Nanobody designs against a Caryophanon DUF1934 domain-containing protein

Target sequence: MSNDLGASVNVRLVSTIDYTAGETERIEMWLDGQIVEKNNVKYLRYTEEHESRTITTTIKLAGQQSFIMRKGAVNMRLPLNITQRETGHYNSEAGSIPLWVDTHRLQYTYDNKSQFDVQYDLYVGGQQTGTYTLNLTFTEESS

Starting nanobody, numbered sequentially along the chain: QVQLVESGGGLVQPGRSLRLSCAASGYKGFIFFMAWYRQAPGKQRELVASIILGVITNYADSVKGRFTISRDNGKNTVYLQMNSLKPEDTAVYYCNVDAGAYWGQGTQVTVSS

This is the structural model for those sequences.
């Protein structure tokens, strides 16, 4: 992806983790991002900044095969595929840790209001860490 | 502004226990990596224990079997239970989030007769 060729959007992000231990964590954020289109596939990119550290997130907005990728202070890639288990990675100082990703729901809608919705289970070393949801709603920024 | 607040350090006799706590606030998104590091006078900072995705724990060989890292999922709080403390465990203990991205101010642990 080269520099800032995409449309600016405001994004409402709602995400949950239902931990295997029973606790639930929920976040809701409003973000400024960019949508870039390549070969008729749209990608959302946004950056979270805090002090001297950044996290850039890239999400392929698709309904069958997608991914969530985070780079910077957090390094993670989660391929999402509704038909089969995928292998992702979390990268730490100790090396790359493989993750298994079982996707249960993956939808991208672009009617009057674009929405991306995914639910998946994440495993490390054969142990499920939790069930994750992510819902994105986009509003195009007016100049 | 991510803030990491450590507590639970102190002066204890060898063989005793301490429990350190670190609460993270101001972080946007989910925290996937939390860790404890320590630095003794004149030494390099070293990893003591880490917890990844709330489930994967790693320990330095010197503390394995004596220390336990745990996390209160949903509260972004990490703990270090330190049992059978030795004088060699004397150090400032630092909380860490995102593999070196954010650090607490440290809490002193002193193990001495």
């Amino acid at each position: 992806m080269s520099n800032d060729l995409g449309a600016s959007v405001n994004v409402r992000l709602v995400s949950t983790i239902d931990y295997t231990a029973g606790e639930t964590e929920r976040i809701e954020m409003w973000l400024d991002g960019q949508i870039v289109e390549k070969n008729n596939v749209k990608y959302l990119r946004y950056t979270e900044e805090h002090e001297s550290r950044t996290i850039t997130t890239t999400i392929k907005l698709a309904g069958q095969q997608s991914f969530i990728m985070r780079k910077g202070a957090v390094n993670m890639r989660l391929p999402l595929n509704i038909t089969q288990r995928e292998t992702g990675h979390y990268n730490s100082e100790a090396g790359s840790i493989p993750l298994w990703v079982d996707t249960h729901r993956l939808q991208y809608t672009y009617d009057n209001k674009s929405q991306f919705d995914v639910q998946y289970d994440l495993y490390v070393g054969g142990q499920q860490t939790g069930t994750y949801t992510l819902n994105l709603t986009f509003t195009e920024e007016s100049s | 502004q991510v803030q990491l607040v450590e507590s639970g350090g102190g002066l204890v006799q060898p063989g005793r226990s301490l429990r350190l706590s670190c609460a993270a606030s101001g972080y946007k998104g989910f925290i996937f990596f939390m860790a404890w590091y320590r630095q003794a006078p004149g030494k390099q900072r070293e990893l003591v224990a880490s917890i990844i995705l709330g489930v994967i724990t790693n320990y330095a060989d010197s503390v394995k079997g004596r220390f336990t890292i745990s996390r209160d999922n949903g509260k972004n709080t990490v703990y270090l239970q330190m049992n059978s403390l030795k004088p060699e465990d004397t150090a400032v203990y630092y909380c860490n989030v995102d593999a070196g991205a954010y650090w607490g101010q440290g809490t002193q642990v002193t193990v001495s007769s």

All structures and outcomes here are a model's predictions, and no binding has been measured.

Design 1. Changing F to L at position 30, in CDR1, has a strongly negative predicted effect. The original ring lies against target strand residues S15, T16, I17, E25 and I27, whereas the leucine version cannot be placed reliably. Leucine may be too small to cover this patch. The starting design remains the running best.

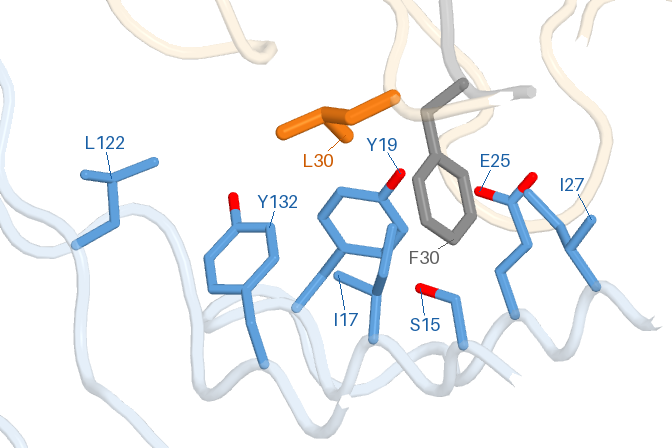
F to L at position 30 near target I17, E25 and I27, with the old side chain gray, the new one orange and target residues blue. Here and below, any dashes link polar atoms that lie close in one sampled model; the text goes by what most predictions agree on, which may be fewer bonds.

Design 2. I to F at position 52, in CDR2, is computed to be favorable. Isoleucine touches target Y90 and I97; phenylalanine keeps these and reaches L99 and V124, probably filling the hydrophobic patch more completely. Binder L53 also settles against target T129, and binder A99 against target S92. This becomes the running best.

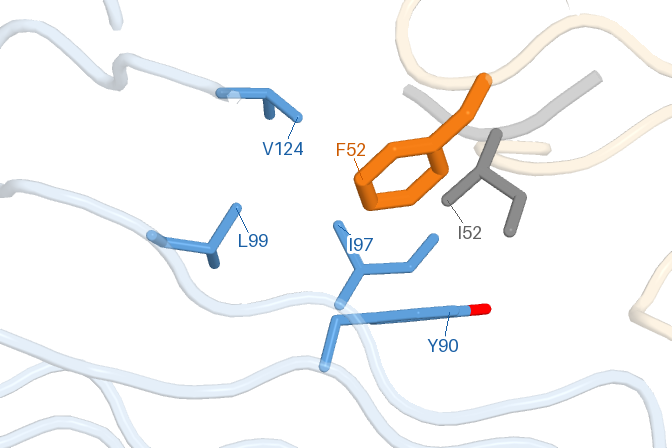
I to F at position 52, with target Y90, I97, L99 and V124.

Design 3. With F to L at position 33 in CDR1 and D to M at position 98 in CDR3, the nanobody is more likely to bind, by the model. Leucine rests on target Y90, which phenylalanine only grazed. Methionine extends the aspartate's contact with target V74 to H50 and I55. Binder Y102 gains a hydrogen bond to target H50 and contact with E51, while binder A99 leaves target S92. Closer packing at either position could explain the gain, and both substitutions enter the running best.

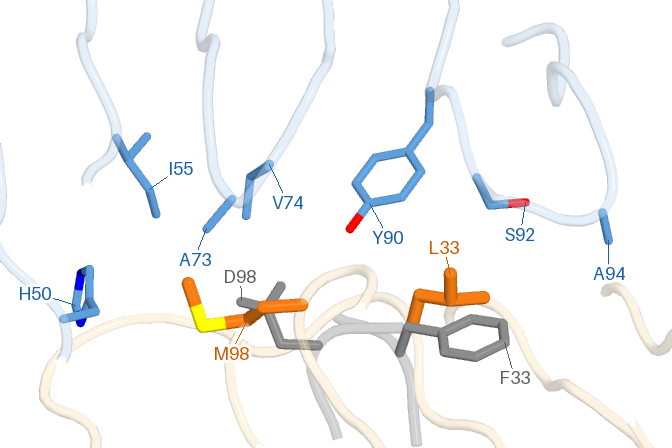
F to L at position 33 and D to M at position 98, with target H50, I55, V74 and Y90.

Design 4. M to E at position 98 is computed to be highly unfavorable. Glutamate hydrogen-bonds to target Y90 but gives up methionine's packing on H50, I55 and V74, and binder F32 loses target Y132. In this version of CDR3, the polar contact apparently cannot make up for the lost packing. The running best keeps methionine.

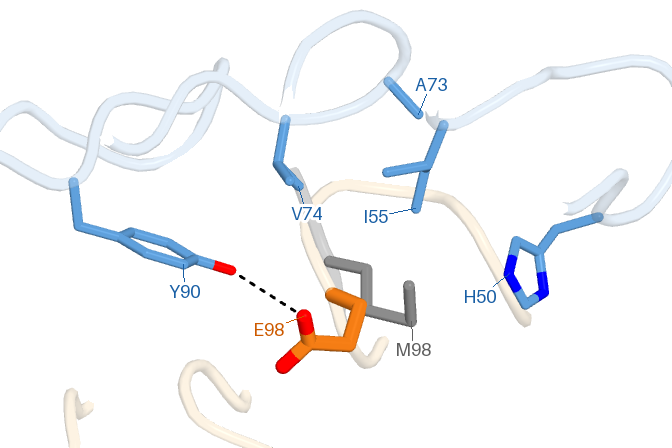
M to E at position 98, with target H50, I55, V74 and Y90.

Design 5. For L to G at position 53, in CDR2, the predicted effect is negative. Leucine's contact with target T129 disappears and the nanobody shifts. Binder K28 gains a salt bridge to target E48, but binder F30 slips off target S15, T16 and I17. The leucine may help hold the nanobody in register, and it stays.

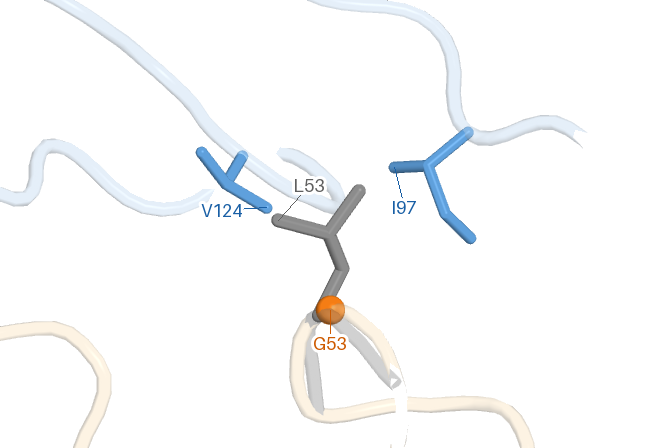
L to G at position 53, with target I97 and V124 and the old binder overlaid on the new pose.

Design 6. Combining G to H at position 29, S to A at position 50 and A to E at position 99 makes binding less likely, by the model. The first two remain at the fringe of the interface. The new glutamate in CDR3 touches target V74 and hydrogen-bonds to Y90, but binder M98 loses target I55, and binder Y27 moves from target H50 to I27. The cost cannot be assigned to one substitution, and none is kept.

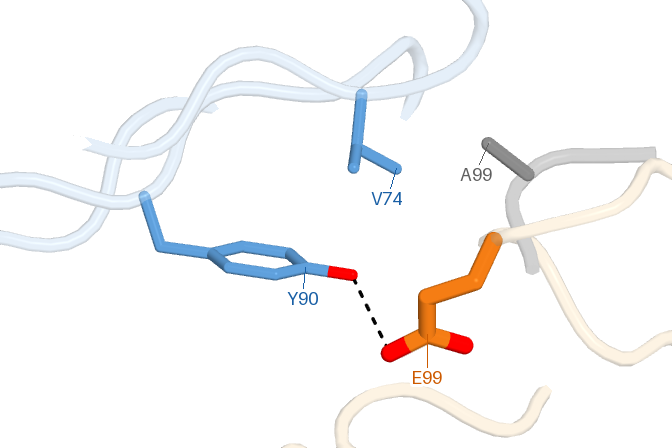
A to E at position 99, with target V74 and Y90 and the old binder overlaid on the new pose.

Design 7. Together, F to L at position 30, F to W at position 32 and A to V at position 99 are computed to be unfavorable. L30 retains only target I17 and I27 of the ring's patch. W32 holds target M76 and Y90 but exchanges I17 and Y132 for L122, while V99 meets target V74. Thinner coverage at position 30 is a plausible cause, given design 1. The running best stands.

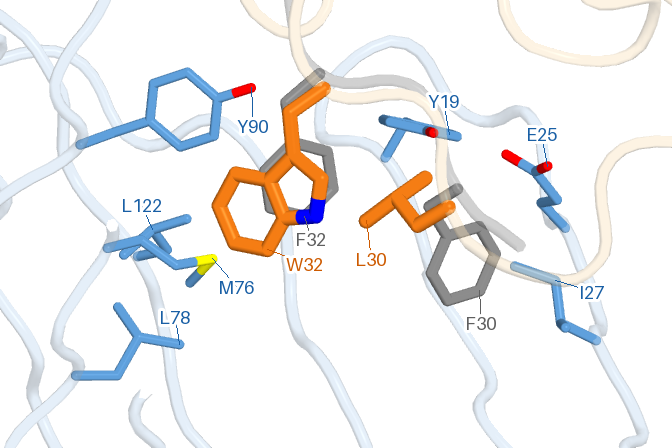
F to L at position 30 and F to W at position 32, with target I27, M76, Y90 and L122.

Design 8. Pairing F to I at position 30 with M to E at position 98 has a negative predicted effect. Isoleucine touches target I17 and Y132, leaving the rest of the ring's patch. Glutamate forms a salt bridge with target R70 and a hydrogen bond to Y90 in place of methionine's packing. Framework Y37 also loses its hydrogen bond to target E93. The new polar contacts seem insufficient, and neither substitution is retained.

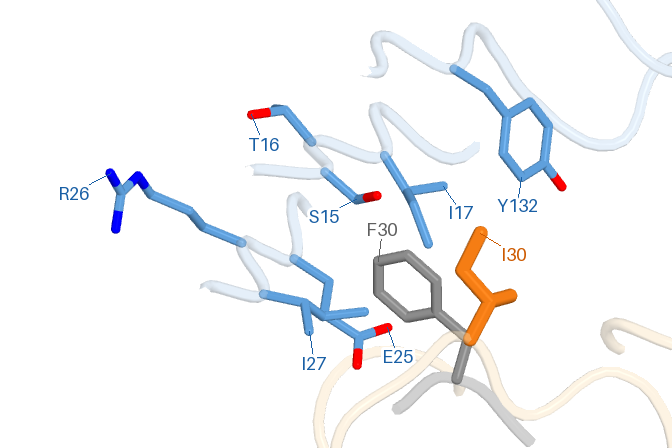
F to I at position 30, with target S15, I17, E25, I27 and Y132.

Design 9. A to L at position 101, in CDR3, is computed to be about neutral. Leucine lies against target H50, R53 and A73, where alanine made little contact. However, binder M98 loses target H50 and I55, and binder F32 loses target Y132, so gains and losses may cancel. The running best is unchanged.

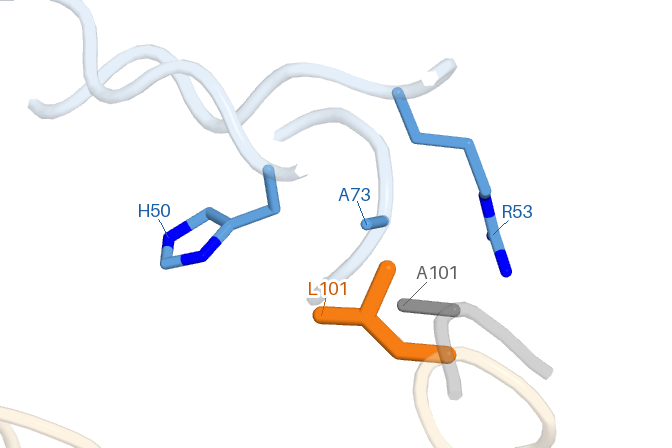
A to L at position 101, with target H50, R53 and A73.

Design 10. With F to Y at position 52, the nanobody is far less likely to bind, by the model. No dependable pose emerges. Tyrosine adds only a hydroxyl, which may be hard to fit or satisfy where phenylalanine sits among target Y90, I97, L99 and V124. Phenylalanine stays.

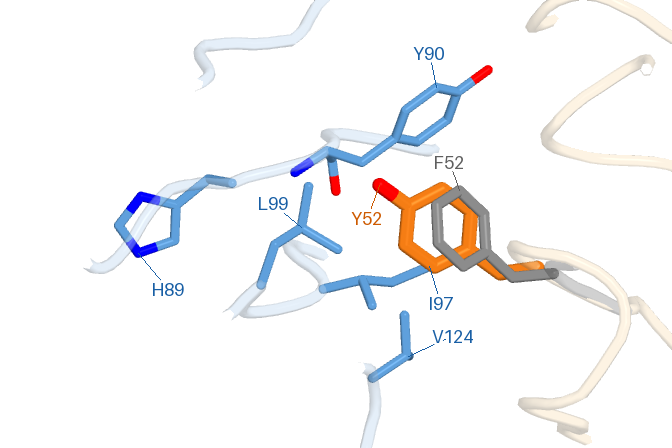
F to Y at position 52, overlaid on the earlier pose, with target Y90, I97, L99 and V124.

Design 11. For F to R at position 30, F to W at position 52 and V to D at position 55, the predicted effect is strongly negative. The model finds no convincing placement. Arginine brings charge to the patch around target I17, tryptophan may overfill the site beside target L99, and aspartate replaces a valine that rested on target Q127. Any of these could be responsible, and all are dropped.

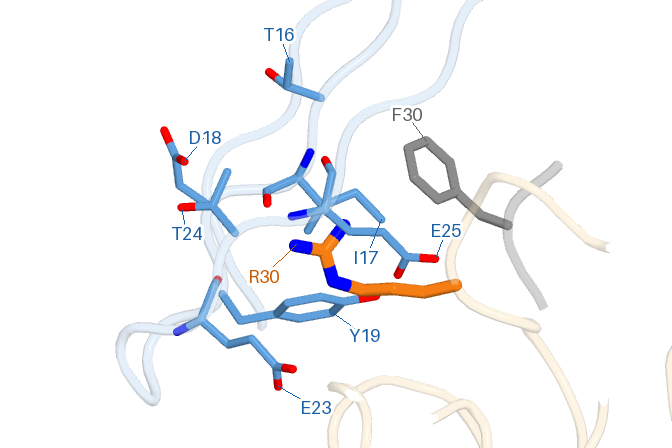
F to R at position 30, overlaid on the earlier pose, with target T16, I17, Y19 and E25.

Design 12. L to V at position 33 with M to F at position 98 is computed to be very unfavorable. The binding pose becomes uncertain. Valine may fall short of target Y90, and a rigid ring may not fit where flexible methionine lay against target H50, I55 and V74, but the effects cannot be separated. The running best carries on.

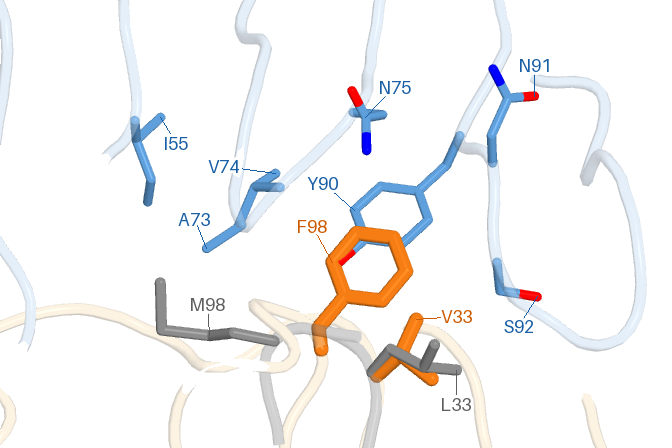
L to V at position 33 and M to F at position 98, overlaid on the earlier pose, with target I55, V74 and Y90.

Design 13. Changing L to M at position 33 and V to L at position 55 leaves the nanobody less likely to bind, by the model. Methionine keeps target Y90 and adds I97, the new leucine moves from target Q127 to T129, and binder F32 loses target Y132. These modest exchanges do not clearly explain the result. Neither substitution goes forward.

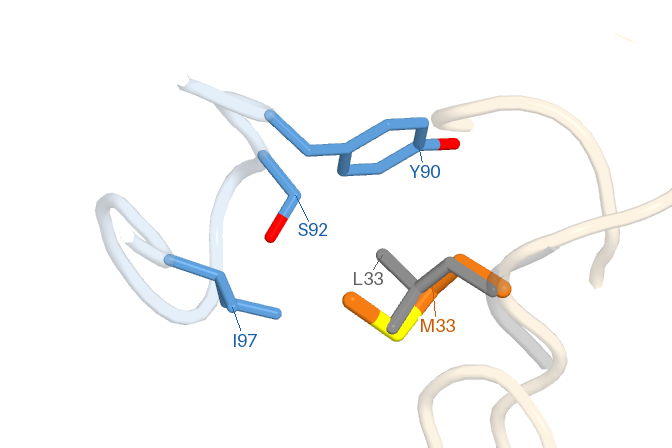
L to M at position 33, with target Y90, S92 and I97.

Design 14. Y to N at position 27, F to L at position 32 and G to W at position 100 have a sharply negative predicted effect. No trustworthy complex results. The design removes the tyrosine that touched target H50 and the ring that spanned target I17, M76, Y90 and Y132, while adding bulk near target R53. Any might contribute, and the running best takes none.

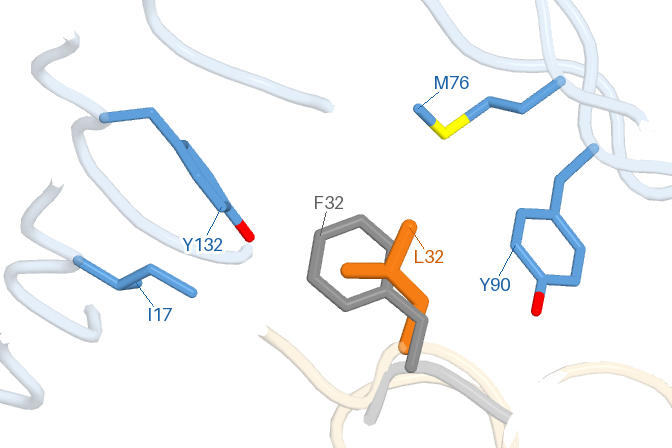
F to L at position 32, with target I17, M76, Y90 and Y132.

Design 15. The combination of M to E at position 98, A to G at position 99 and A to L at position 101 is computed to be favorable. Glutamate now rests on target V74 and Y90 as well as hydrogen-bonding to Y90. Leucine takes up the contact with target H50 that methionine vacates, and glycine makes little contact. Alone, the glutamate was strongly unfavorable and the leucine neutral, so the gain appears to depend on context, perhaps on glycine letting the loop adjust. All three join the running best.

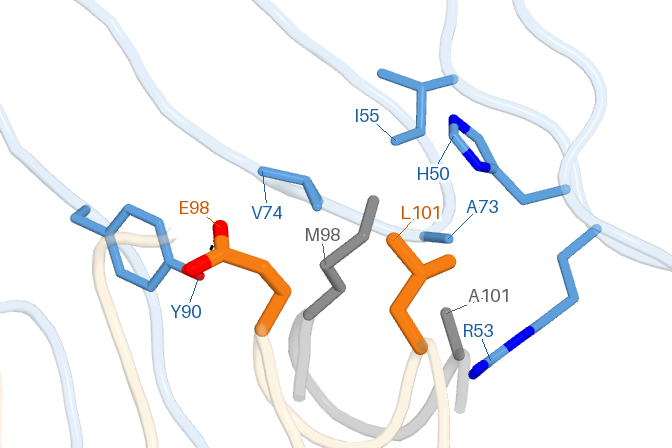
M to E at position 98 and A to L at position 101, with target H50, V74 and Y90.

Design 16. With L to G at position 53 and G to P at position 100, binding is much less likely, by the model. Position 53 again loses its packing on target T129. Proline, which restricts the backbone and lacks an amide hydrogen, does not keep glycine's backbone hydrogen bond to target R53. Framework Y37 and N76 also lose their hydrogen bonds to target E93 and E25, respectively. Both substitutions may contribute, and neither is kept.

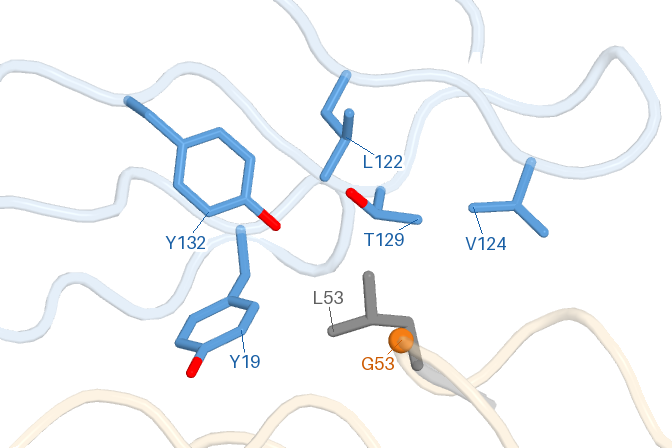
L to G at position 53, with target V124, T129 and Y132.

Design 15 is the best overall and is far more likely to bind than the start, by the model, with a confidently predicted interface. It carries F to L at position 33, I to F at position 52, D to E at position 98, A to G at position 99 and A to L at position 101.

Final sequence: QVQLVESGGGLVQPGRSLRLSCAASGYKGFIFLMAWYRQAPGKQRELVASIFLGVITNYADSVKGRFTISRDNGKNTVYLQMNSLKPEDTAVYYCNVEGGLYWGQGTQVTVSS

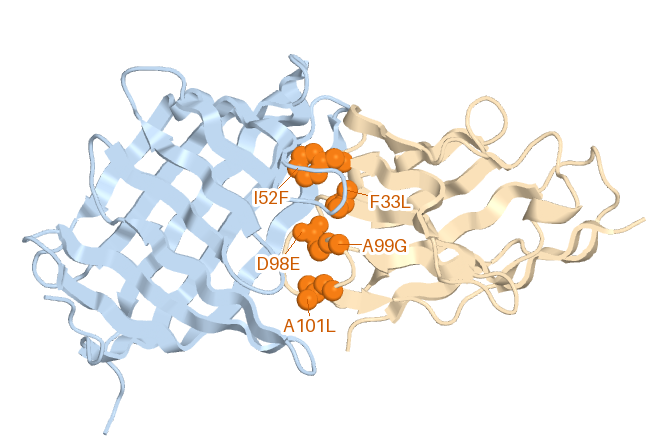
The final complex, with the target pale blue, the binder pale orange and side chains that differ from the start as orange spheres.

For this target, the predictions favor phenylalanine at binder position 30, across the strands around target I17 and I27, and at position 52, against target Y90, I97, L99 and V124. Binder L53 on target T129 appears to steady the pose. Binder F32 and L33 cover target M76 and Y90 between them, though neither position was varied alone.

In CDR3, the predictions favor either methionine at position 98 or, better, glutamate accompanied by G99 and L101, which combines a hydrogen bond to target Y90 with packing on V74 and H50. The best model also keeps hydrogen bonds from binder Y37, G100 and Y102 to target E93, R53 and H50, respectively. They argue against an aliphatic residue at binder position 30, a hydroxyl on the ring at 52, glycine at 53, and glutamate at 98 without the accompanying loop changes.